Researcher: The target is an alpha/beta hydrolase family protein from unclassified Lachnospiraceae, and the binder is a nanobody.

Target sequence: MNSKKLFVIFPGMGYTKDKPLLYYASKIARNKDYEITDIDYTHFFTAAKFDDAEVDVKIEKSYEMVVEKLGAVDFKAYDTVVFAGKSMGTMLSARYAEEYGVEAEQLWYTPLEPTYEHGCREAIAFIGTNDPFSDVVKMGEIAKAQGIPLYVYEGGNHSLETGDMETDLKTLGDVMKHTEEFLK

Starting nanobody: QVQLQESGGGLVQAGGSLRVSCAASGRPVDAYTVAWFRQAPGKEREFLAAMNPEGGTDYGDSVRGRFTISRDYAKNSVDLQLDGLRPEDTAVYYCAAVISLVFLGGEESYDYWGQGTQVTVSS

Predicted starting complex, target first:
């Protein structure tokens, strides 16, 4: 049976759709006949003449691009909608689904604490124990309280990498196995 | 916290190449946004390039296409490959770090600094 399925990519600040987590997730989705689209807001995060006060402005501008891009999508035309986010992208995807009432299943690659403030219940998440932007204990408690499966990778940084090639390929394989199982 | 030490500076002829390295000690370098700046005598510090913890990179307009920032896990360093060097590239090159996901171009945004390494490009 042919179902109409949409897979939307939400990059991180420097983690583009071409990096391993998003690249392989989108290939799995393509192999399952998902229509793939992405939102390109990474250009807001250049380092020239920037200070911490502008971070919130740039995050909001990224969200405006999400709203503009996805506002053109007729989500009711799809049987399945998946939002796949990386870091800041998980915050934007969870926020959009909540604000616009989109029933999206979500893949959260290295989510941030604010991601969990948006009440999404159809998600799975992946974090590393050596990620300075995630407290594994706190994130585990939040995930358990919300009933969201959380996969934890020993030694993984904010890209789920350790710097050891063999370990990193094994991690990537396990992450993609769970991603494939999650996708209908 | 983290301590940064630059190396790899020196004298090179115009058109040549150098690789400067920013070695971190005390903490893994991939926990930081790391940037390279330079300062020529009598000029303000100029942003050159940054790499955030996610491995994303950005470059100042004056060096885009000529300089390449990269990370070396074995050395725990963030390196800057300087290609197509010109006399105008003569400066002290500094690395800087901050725990942030965001690319930061202002020197005031960085908490940790190296001592600098001199790059001199002869005509």
């Amino acid at each position: 049976m042919n179902s109409k399925k949409l897979f939307v990519i939400f990059p991180g600040m420097g983690y583009t759709k071409d990096k391993p987590l998003l690249y392989y997730a989108s290939k799995i989705a393509r192999n399952k006949d998902y229509e793939i689209t992405d939102i390109d807001y990474t250009h807001f995060f250049t380092a020239a003449k920037f200070d911490d006060a502008e971070v919130d402005v740039k995050i909001e501008k990224s969200y405006e691009m999400v709203v503009e891009k996805l506002g053109a999508v007729d989500f009711k035309a799809y049987d399945t909608v998946v939002f796949a986010g990386k870091s800041m992208g998980t915050m934007l995807s969870a926020r959009y689904a909540e604000e616009y009432g989109v029933e999206a299943e979500q893949l959260w690659y290295t989510p941030l604490e604010p991601t969990y403030e948006h009440g999404c219940r159809e998600a799975i998440a992946f974090i590393g124990t050596n990620d300075p932007f995630s407290d594994v204990v706190k994130m585990g408690e939040i995930a358990k309280a919300q009933g969201i499966p959380l996969y934890v990778y020993e030694g993984g940084n904010h890209s789920l990498e350790t710097g050891d090639m063999e370990t990193d390929l094994k991690t990537l394989g396990d992450v993609m196995k769970h991603t494939e199982e999650f996708l209908k | 916290q983290v301590q940064l030490q630059e190396s790899g500076g020196g004298l090179v002829q115009a058109g040549g190449s150098l690789r400067v390295s920013c070695a971190a000690s005390g903490r893994p370098v991939d926990a930081y946004t790391v940037a390279w700046f330079r300062q020529a005598p009598g000029k303000e510090r100029e942003f050159l390039a940054a790499m955030n913890p996610e491995g994303g990179t950005d470059y100042g307009d004056s060096v885009r296409g000529r300089f390449t920032i990269s990370r070396d896990y074995a050395k725990n360093s963030v390196d800057l490959q300087l290609d197509g060097l010109r006399p105008e590239d003569t400066a002290v090159y500094y690395c800087a770090a901050v725990i942030s996901l965001v690319f930061l171009g202002g020197e005031e945004s960085y908490d940790y600094w190296g001592q600098g390494t001199q790059v001199t490009v002869s005509s």

What site does it cover?

Modeller: Mostly loops, including hydrophobic patches around target F50 and F133, and a charged strand residue, target K86. All structures and binding outcomes here are computed, not measured. Numbering runs sequentially along each chain, without an antibody scheme.

Researcher: Binder L104, in CDR3, rests against target F50. How would L104->F fare against the starting design?

Modeller: It is predicted to bind better, and becomes the current lead. The ring keeps the contact with target F50, probably offering that aromatic neighbour a broader face.

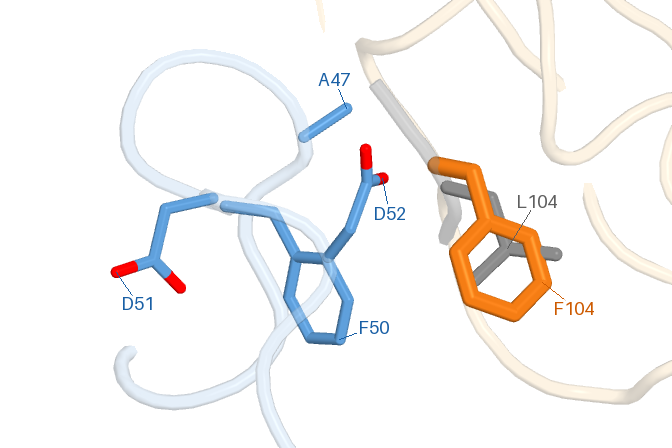
L104->F beside target A47, F50, D51 and D52, with the old side chain gray, the new one orange and the target blue. Throughout, dashed lines are the polar contacts of just the one model drawn; only those that persist from model to model count as bonds in the text.

Researcher: Binder G56, in CDR2, only grazes target G14 and K19. Does G56->A help or hurt?

Modeller: It hurts predicted binding. The methyl meets target G14, but binder Y73 loses its contacts with target E161 and G163, suggesting that the added bulk shifts the nanobody.

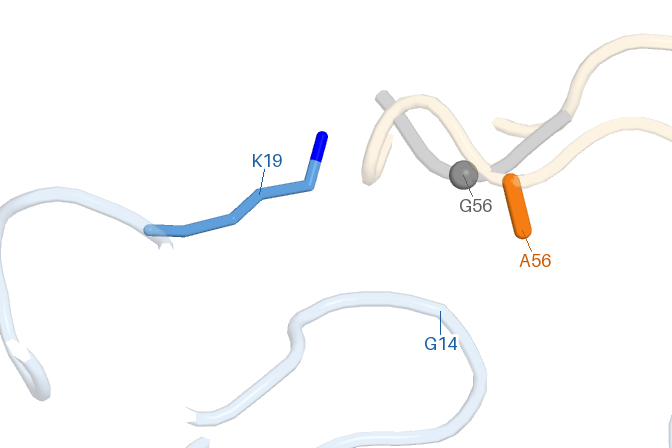
G56->A with target G14 and K19.

Researcher: Binder D58, in CDR2, lies against target T46 and A47 and hydrogen-bonds to the backbone of A47 and A48. Does D58->S weaken binding?

Modeller: No, predicted binding is about unchanged. Serine touches only target T46, but a new backbone hydrogen bond between binder G105 and target A48 may compensate. Ties are not carried forward.

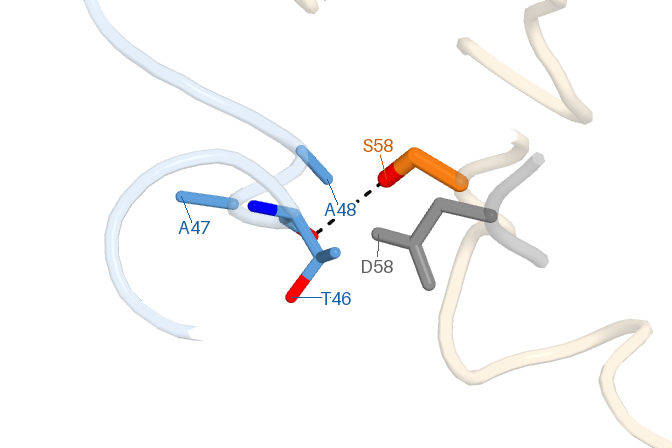
D58->S with target T46, A47 and A48.

Researcher: Would D58->E, lengthening that same aspartate, bind less well than the current lead?

Modeller: Yes, less well in the prediction. Like serine, it keeps only target T46, so the lost bonds alone cannot explain this. The longer acid may be harder to accommodate.

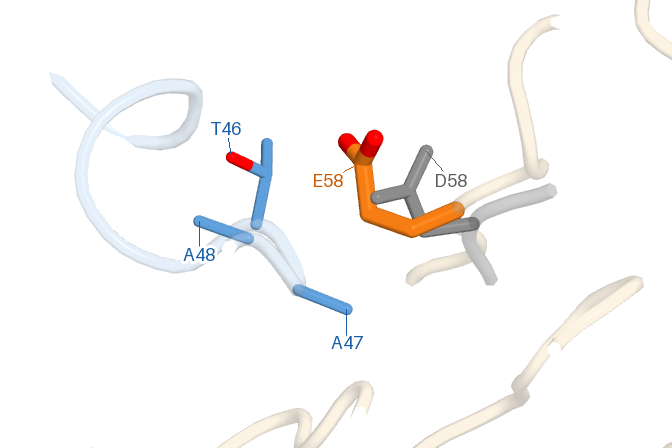
D58->E with target T46, A47 and A48.

Researcher: Binder F103, in CDR3, contacts target G14, F45 and A47. How would F103->W fare?

Modeller: Predicted binding is on par with the current lead. Tryptophan merely brushes target M13 and F50, so the original ring's packing may not be essential.

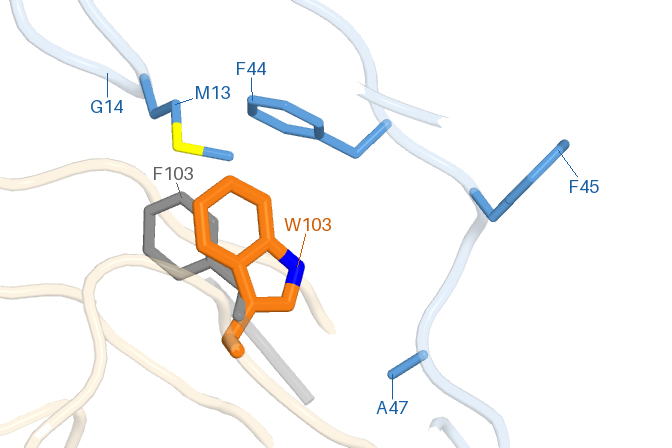
F103->W with target M13, G14, F45 and A47.

Researcher: Binder V102, in CDR3, sits among target M13, F50 and V55. Does V102->F help or hurt?

Modeller: It helps predicted binding and joins L104->F in the current lead. The ring contacts target M13, F45, V55, K58, I59 and M88, apparently filling a largely hydrophobic pocket that valine only partly occupies. Binder N52 also gains a hydrogen bond to the target M13 backbone.

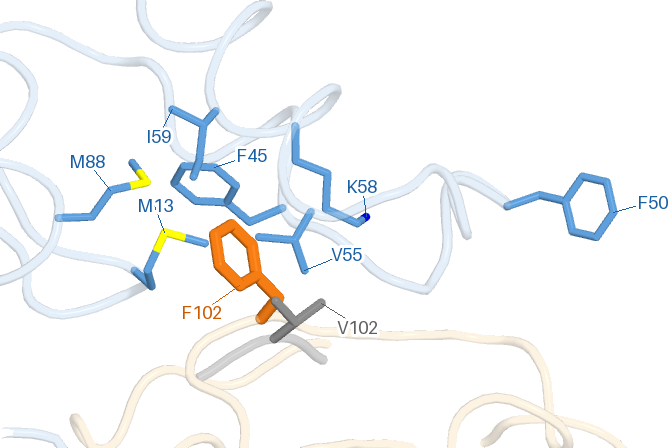
V102->F with target M13, F45, F50, V55, K58, I59 and M88.

Researcher: Binder S109, in CDR3, scarcely reaches target D52. Does S109->R make a weaker binder?

Modeller: No, modelled binding stays about the same. Arginine also just skims target D52, forming no salt bridge despite the opposite charges.

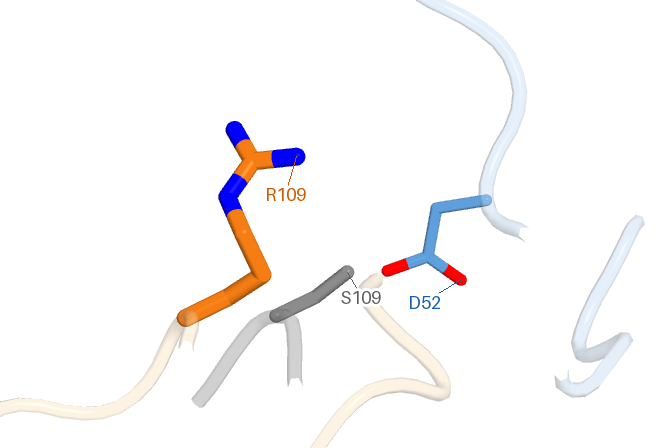
S109->R with target D52.

Researcher: Back at binder G56, lightly touching target G14, would the G56->S variant bind less well?

Modeller: Yes, it is predicted to bind far less well. Serine presses on target G14, binder N52 loses its bond to target M13, and binder F102 loses target K58 and I59. Crowding here may disturb the neighbouring pocket.

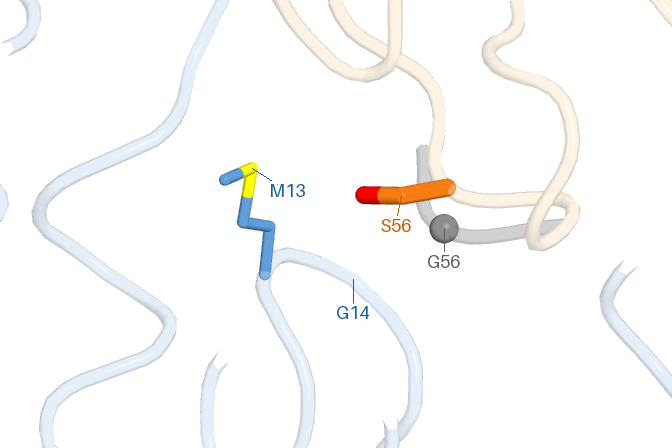
G56->S with target M13 and G14.

Researcher: Binder L101, in CDR3, nestles among target M13, L112, F133 and H158. How would L101->D fare?

Modeller: Far worse than the current lead, by prediction. No reliable bound arrangement emerges, so its contacts are unknown. Burying a charge among mostly nonpolar neighbours is probably costly.

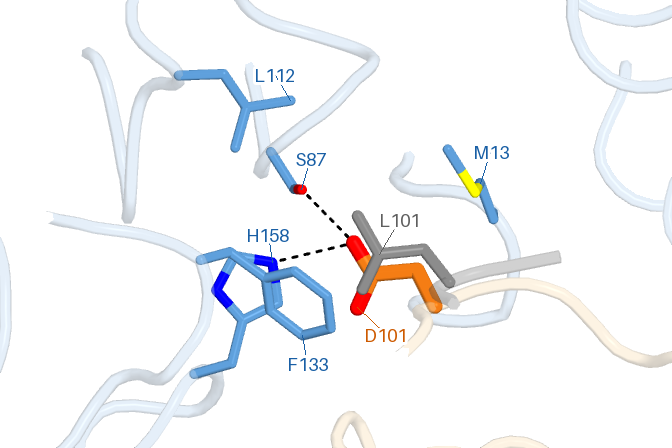
L101->D with target M13, L112, F133 and H158.

Researcher: Binder E107, in CDR3, has no consistent target contact. Does E107->P help or hurt?

Modeller: Neither, in the prediction. Proline also stays clear. Binder G105 and G106 lose backbone hydrogen bonds to target D52 while G105 gains one with target A47, perhaps an even trade.

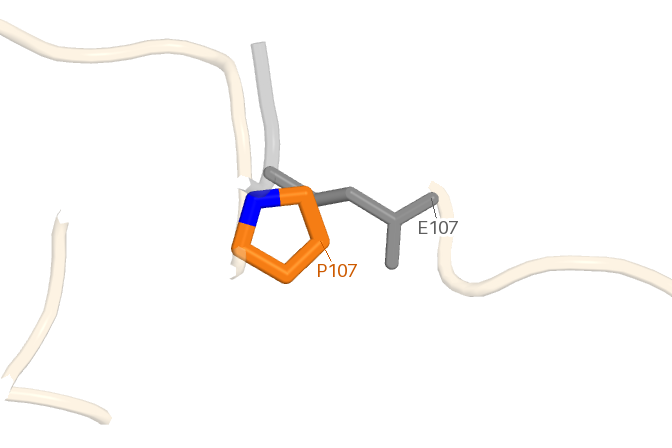
E107->P, with no target residue near enough to show.

Researcher: The backbone of binder G106, in CDR3, hydrogen-bonds to target D52. Does G106->N weaken binding?

Modeller: No, it is expected to stay level. Asparagine gives up that bond and grazes target F50 and D51. Neighbouring binder residues exchange contacts, suggesting an adaptable stretch of loop.

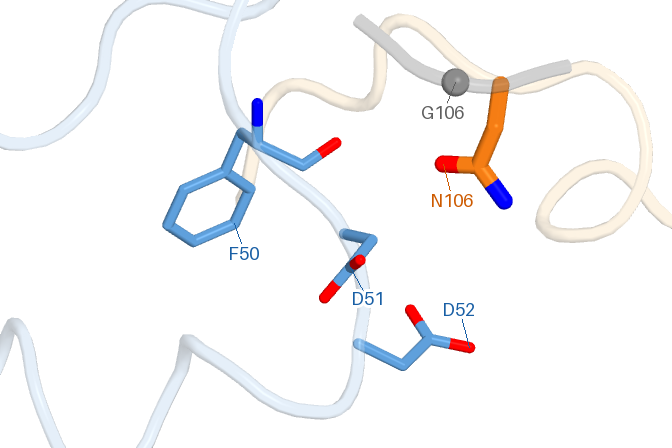
G106->N with target F50, D51 and D52.

Researcher: Binder E108, in CDR3, puts its negative charge near that of target D52. Would E108->N bind less well?

Modeller: No, it is predicted to bind about as well. Asparagine makes no lasting target contact. Any repulsion it relieves may be small, or offset by losses such as binder G105's bond to target D52.

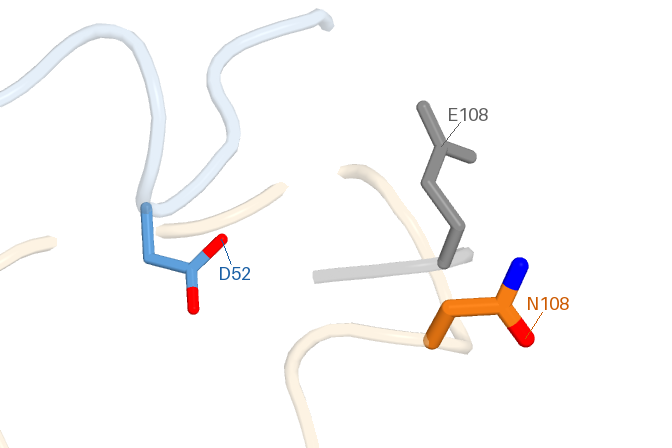
E108->N with target D52.

Researcher: Binder G56 still makes only glancing contact with target G14. How would G56->L fare?

Modeller: Predicted binding is worse than the current lead's. Leucine reaches target M13, G14, F45 and T46, yet binder N52 loses its bond to M13. Alanine, serine and leucine all do worse, with no trend by size, so the loop may need glycine's close approach or backbone freedom.

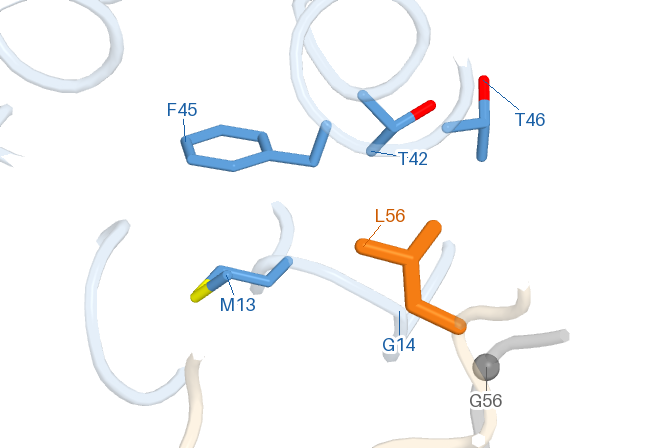
G56->L with target M13, G14, F45 and T46.

Researcher: Binder E54, in CDR2, touches target G12, Y15 and H158, hydrogen-bonds to the target M13 backbone and forms a salt bridge with target K86. Does E54->M help or hurt?

Modeller: It hurts predicted binding badly, and the variant cannot be placed with confidence. Methionine has similar reach but no carboxylate, which points to the salt bridge and hydrogen bond as important.

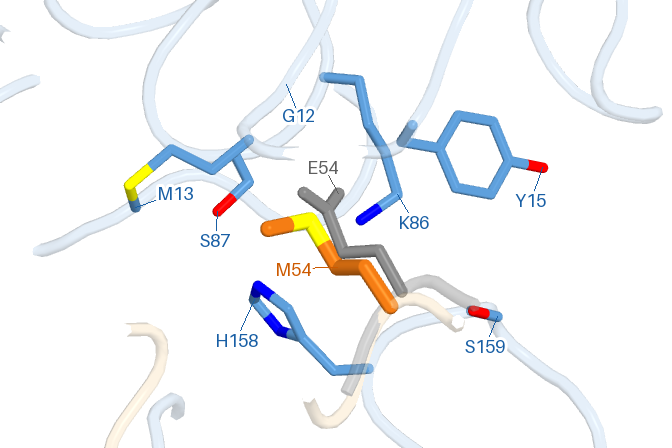
E54->M with target G12, M13, Y15, K86 and H158.

Researcher: Binder D30, in CDR1, hydrogen-bonds to target N157. Does D30->F make a weaker binder?

Modeller: No, computed binding is much the same. The ring leans on target N157, so packing may stand in for the hydrogen bond.

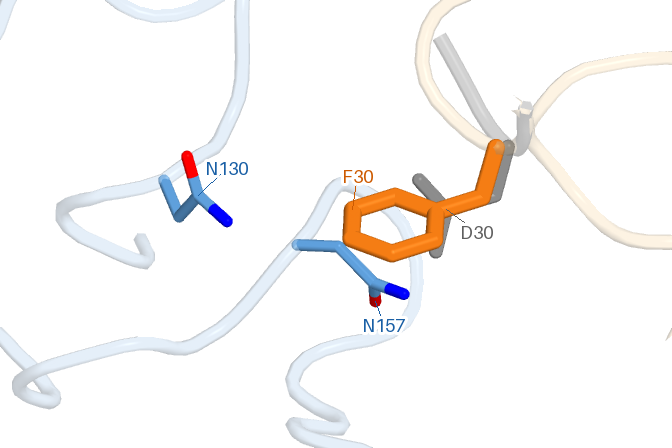
D30->F with target N130 and N157.

Researcher: Binder S100, in CDR3, just brushes target F133. Would S100->Y bind less well?

Modeller: Yes, far less well in the prediction. There is no dependable complex to explain why. Tyrosine may be too bulky to let binder I99 and L101, on either side, settle against the target.

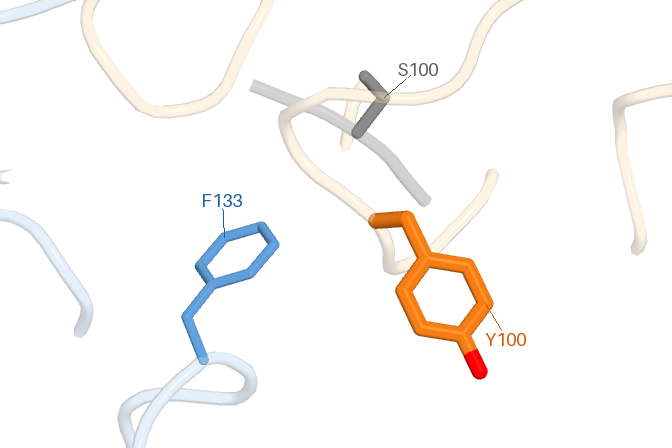
S100->Y with target F133.

Researcher: Returning to binder E54, the partner of target K86 and M13, how would E54->W fare?

Modeller: It is predicted to fare far worse, again without a trustworthy placement. Bulk may contribute, but the loss it shares with methionine is the carboxylate.

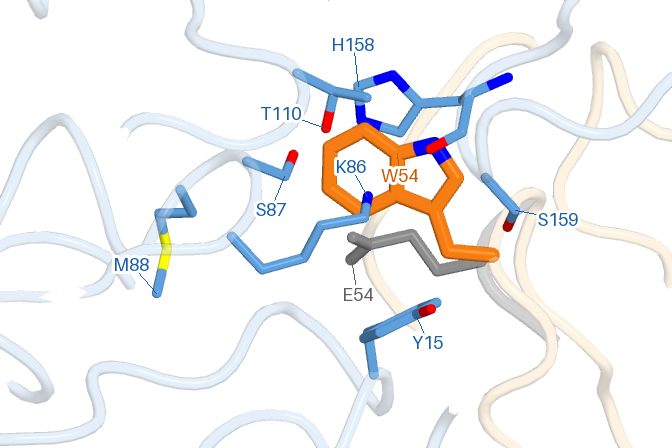
E54->W laid onto the earlier design's pose, with target Y15, K86, S87 and H158.

Researcher: Binder P53, in CDR2, rests on target F133. Does P53->L help or hurt?

Modeller: It helps predicted binding, and the substitution enters the current lead. Leucine spans target P132, F133 and H158, probably covering their rings more fully. Over in CDR3, binder G105 trades its bond to target D52 for backbone hydrogen bonds with target A47 and F50.

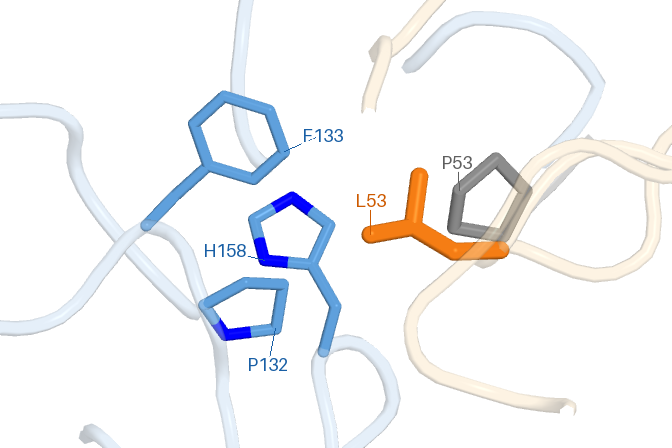
P53->L with target P132, F133 and H158.

Researcher: Which design is best overall?

Modeller: The one combining P53->L, V102->F and L104->F. It is predicted to bind far better than the starting design, with a confidently modelled interface.

Final nanobody: QVQLQESGGGLVQAGGSLRVSCAASGRPVDAYTVAWFRQAPGKEREFLAAMNLEGGTDYGDSVRGRFTISRDYAKNSVDLQLDGLRPEDTAVYYCAAVISLFFFGGEESYDYWGQGTQVTVSS

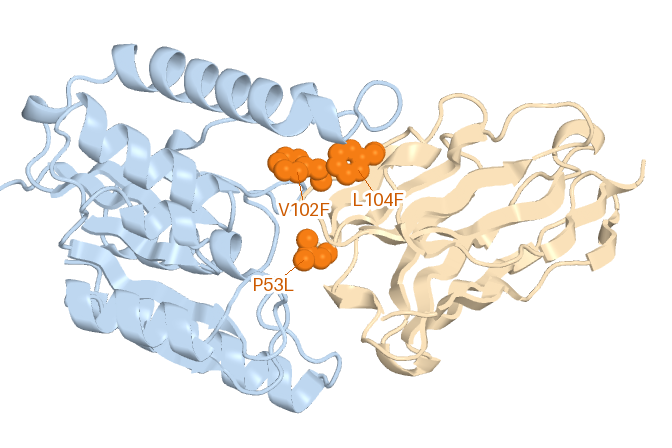
The final complex, with the target pale blue, the binder pale orange and the side chains that differ from the start as orange spheres.

Researcher: What does this target want from a binder?

Modeller: The predictions favor fuller hydrophobic packing at three existing contacts: binder L53 on target P132, F133 and H158, binder F102 in the pocket by target M13, V55 and M88, and binder F104 against target F50. They also favor keeping acidic binder E54 paired with target K86, and nonpolar binder L101 against target L112 and F133.

On the binder, they argue against replacing G56, removing the charge at 54, or placing aspartate at 101, tyrosine at 100 or glutamate at 58. Positions 30, 103 and 106 to 109 tolerate the substitutions tried, with no predicted gain.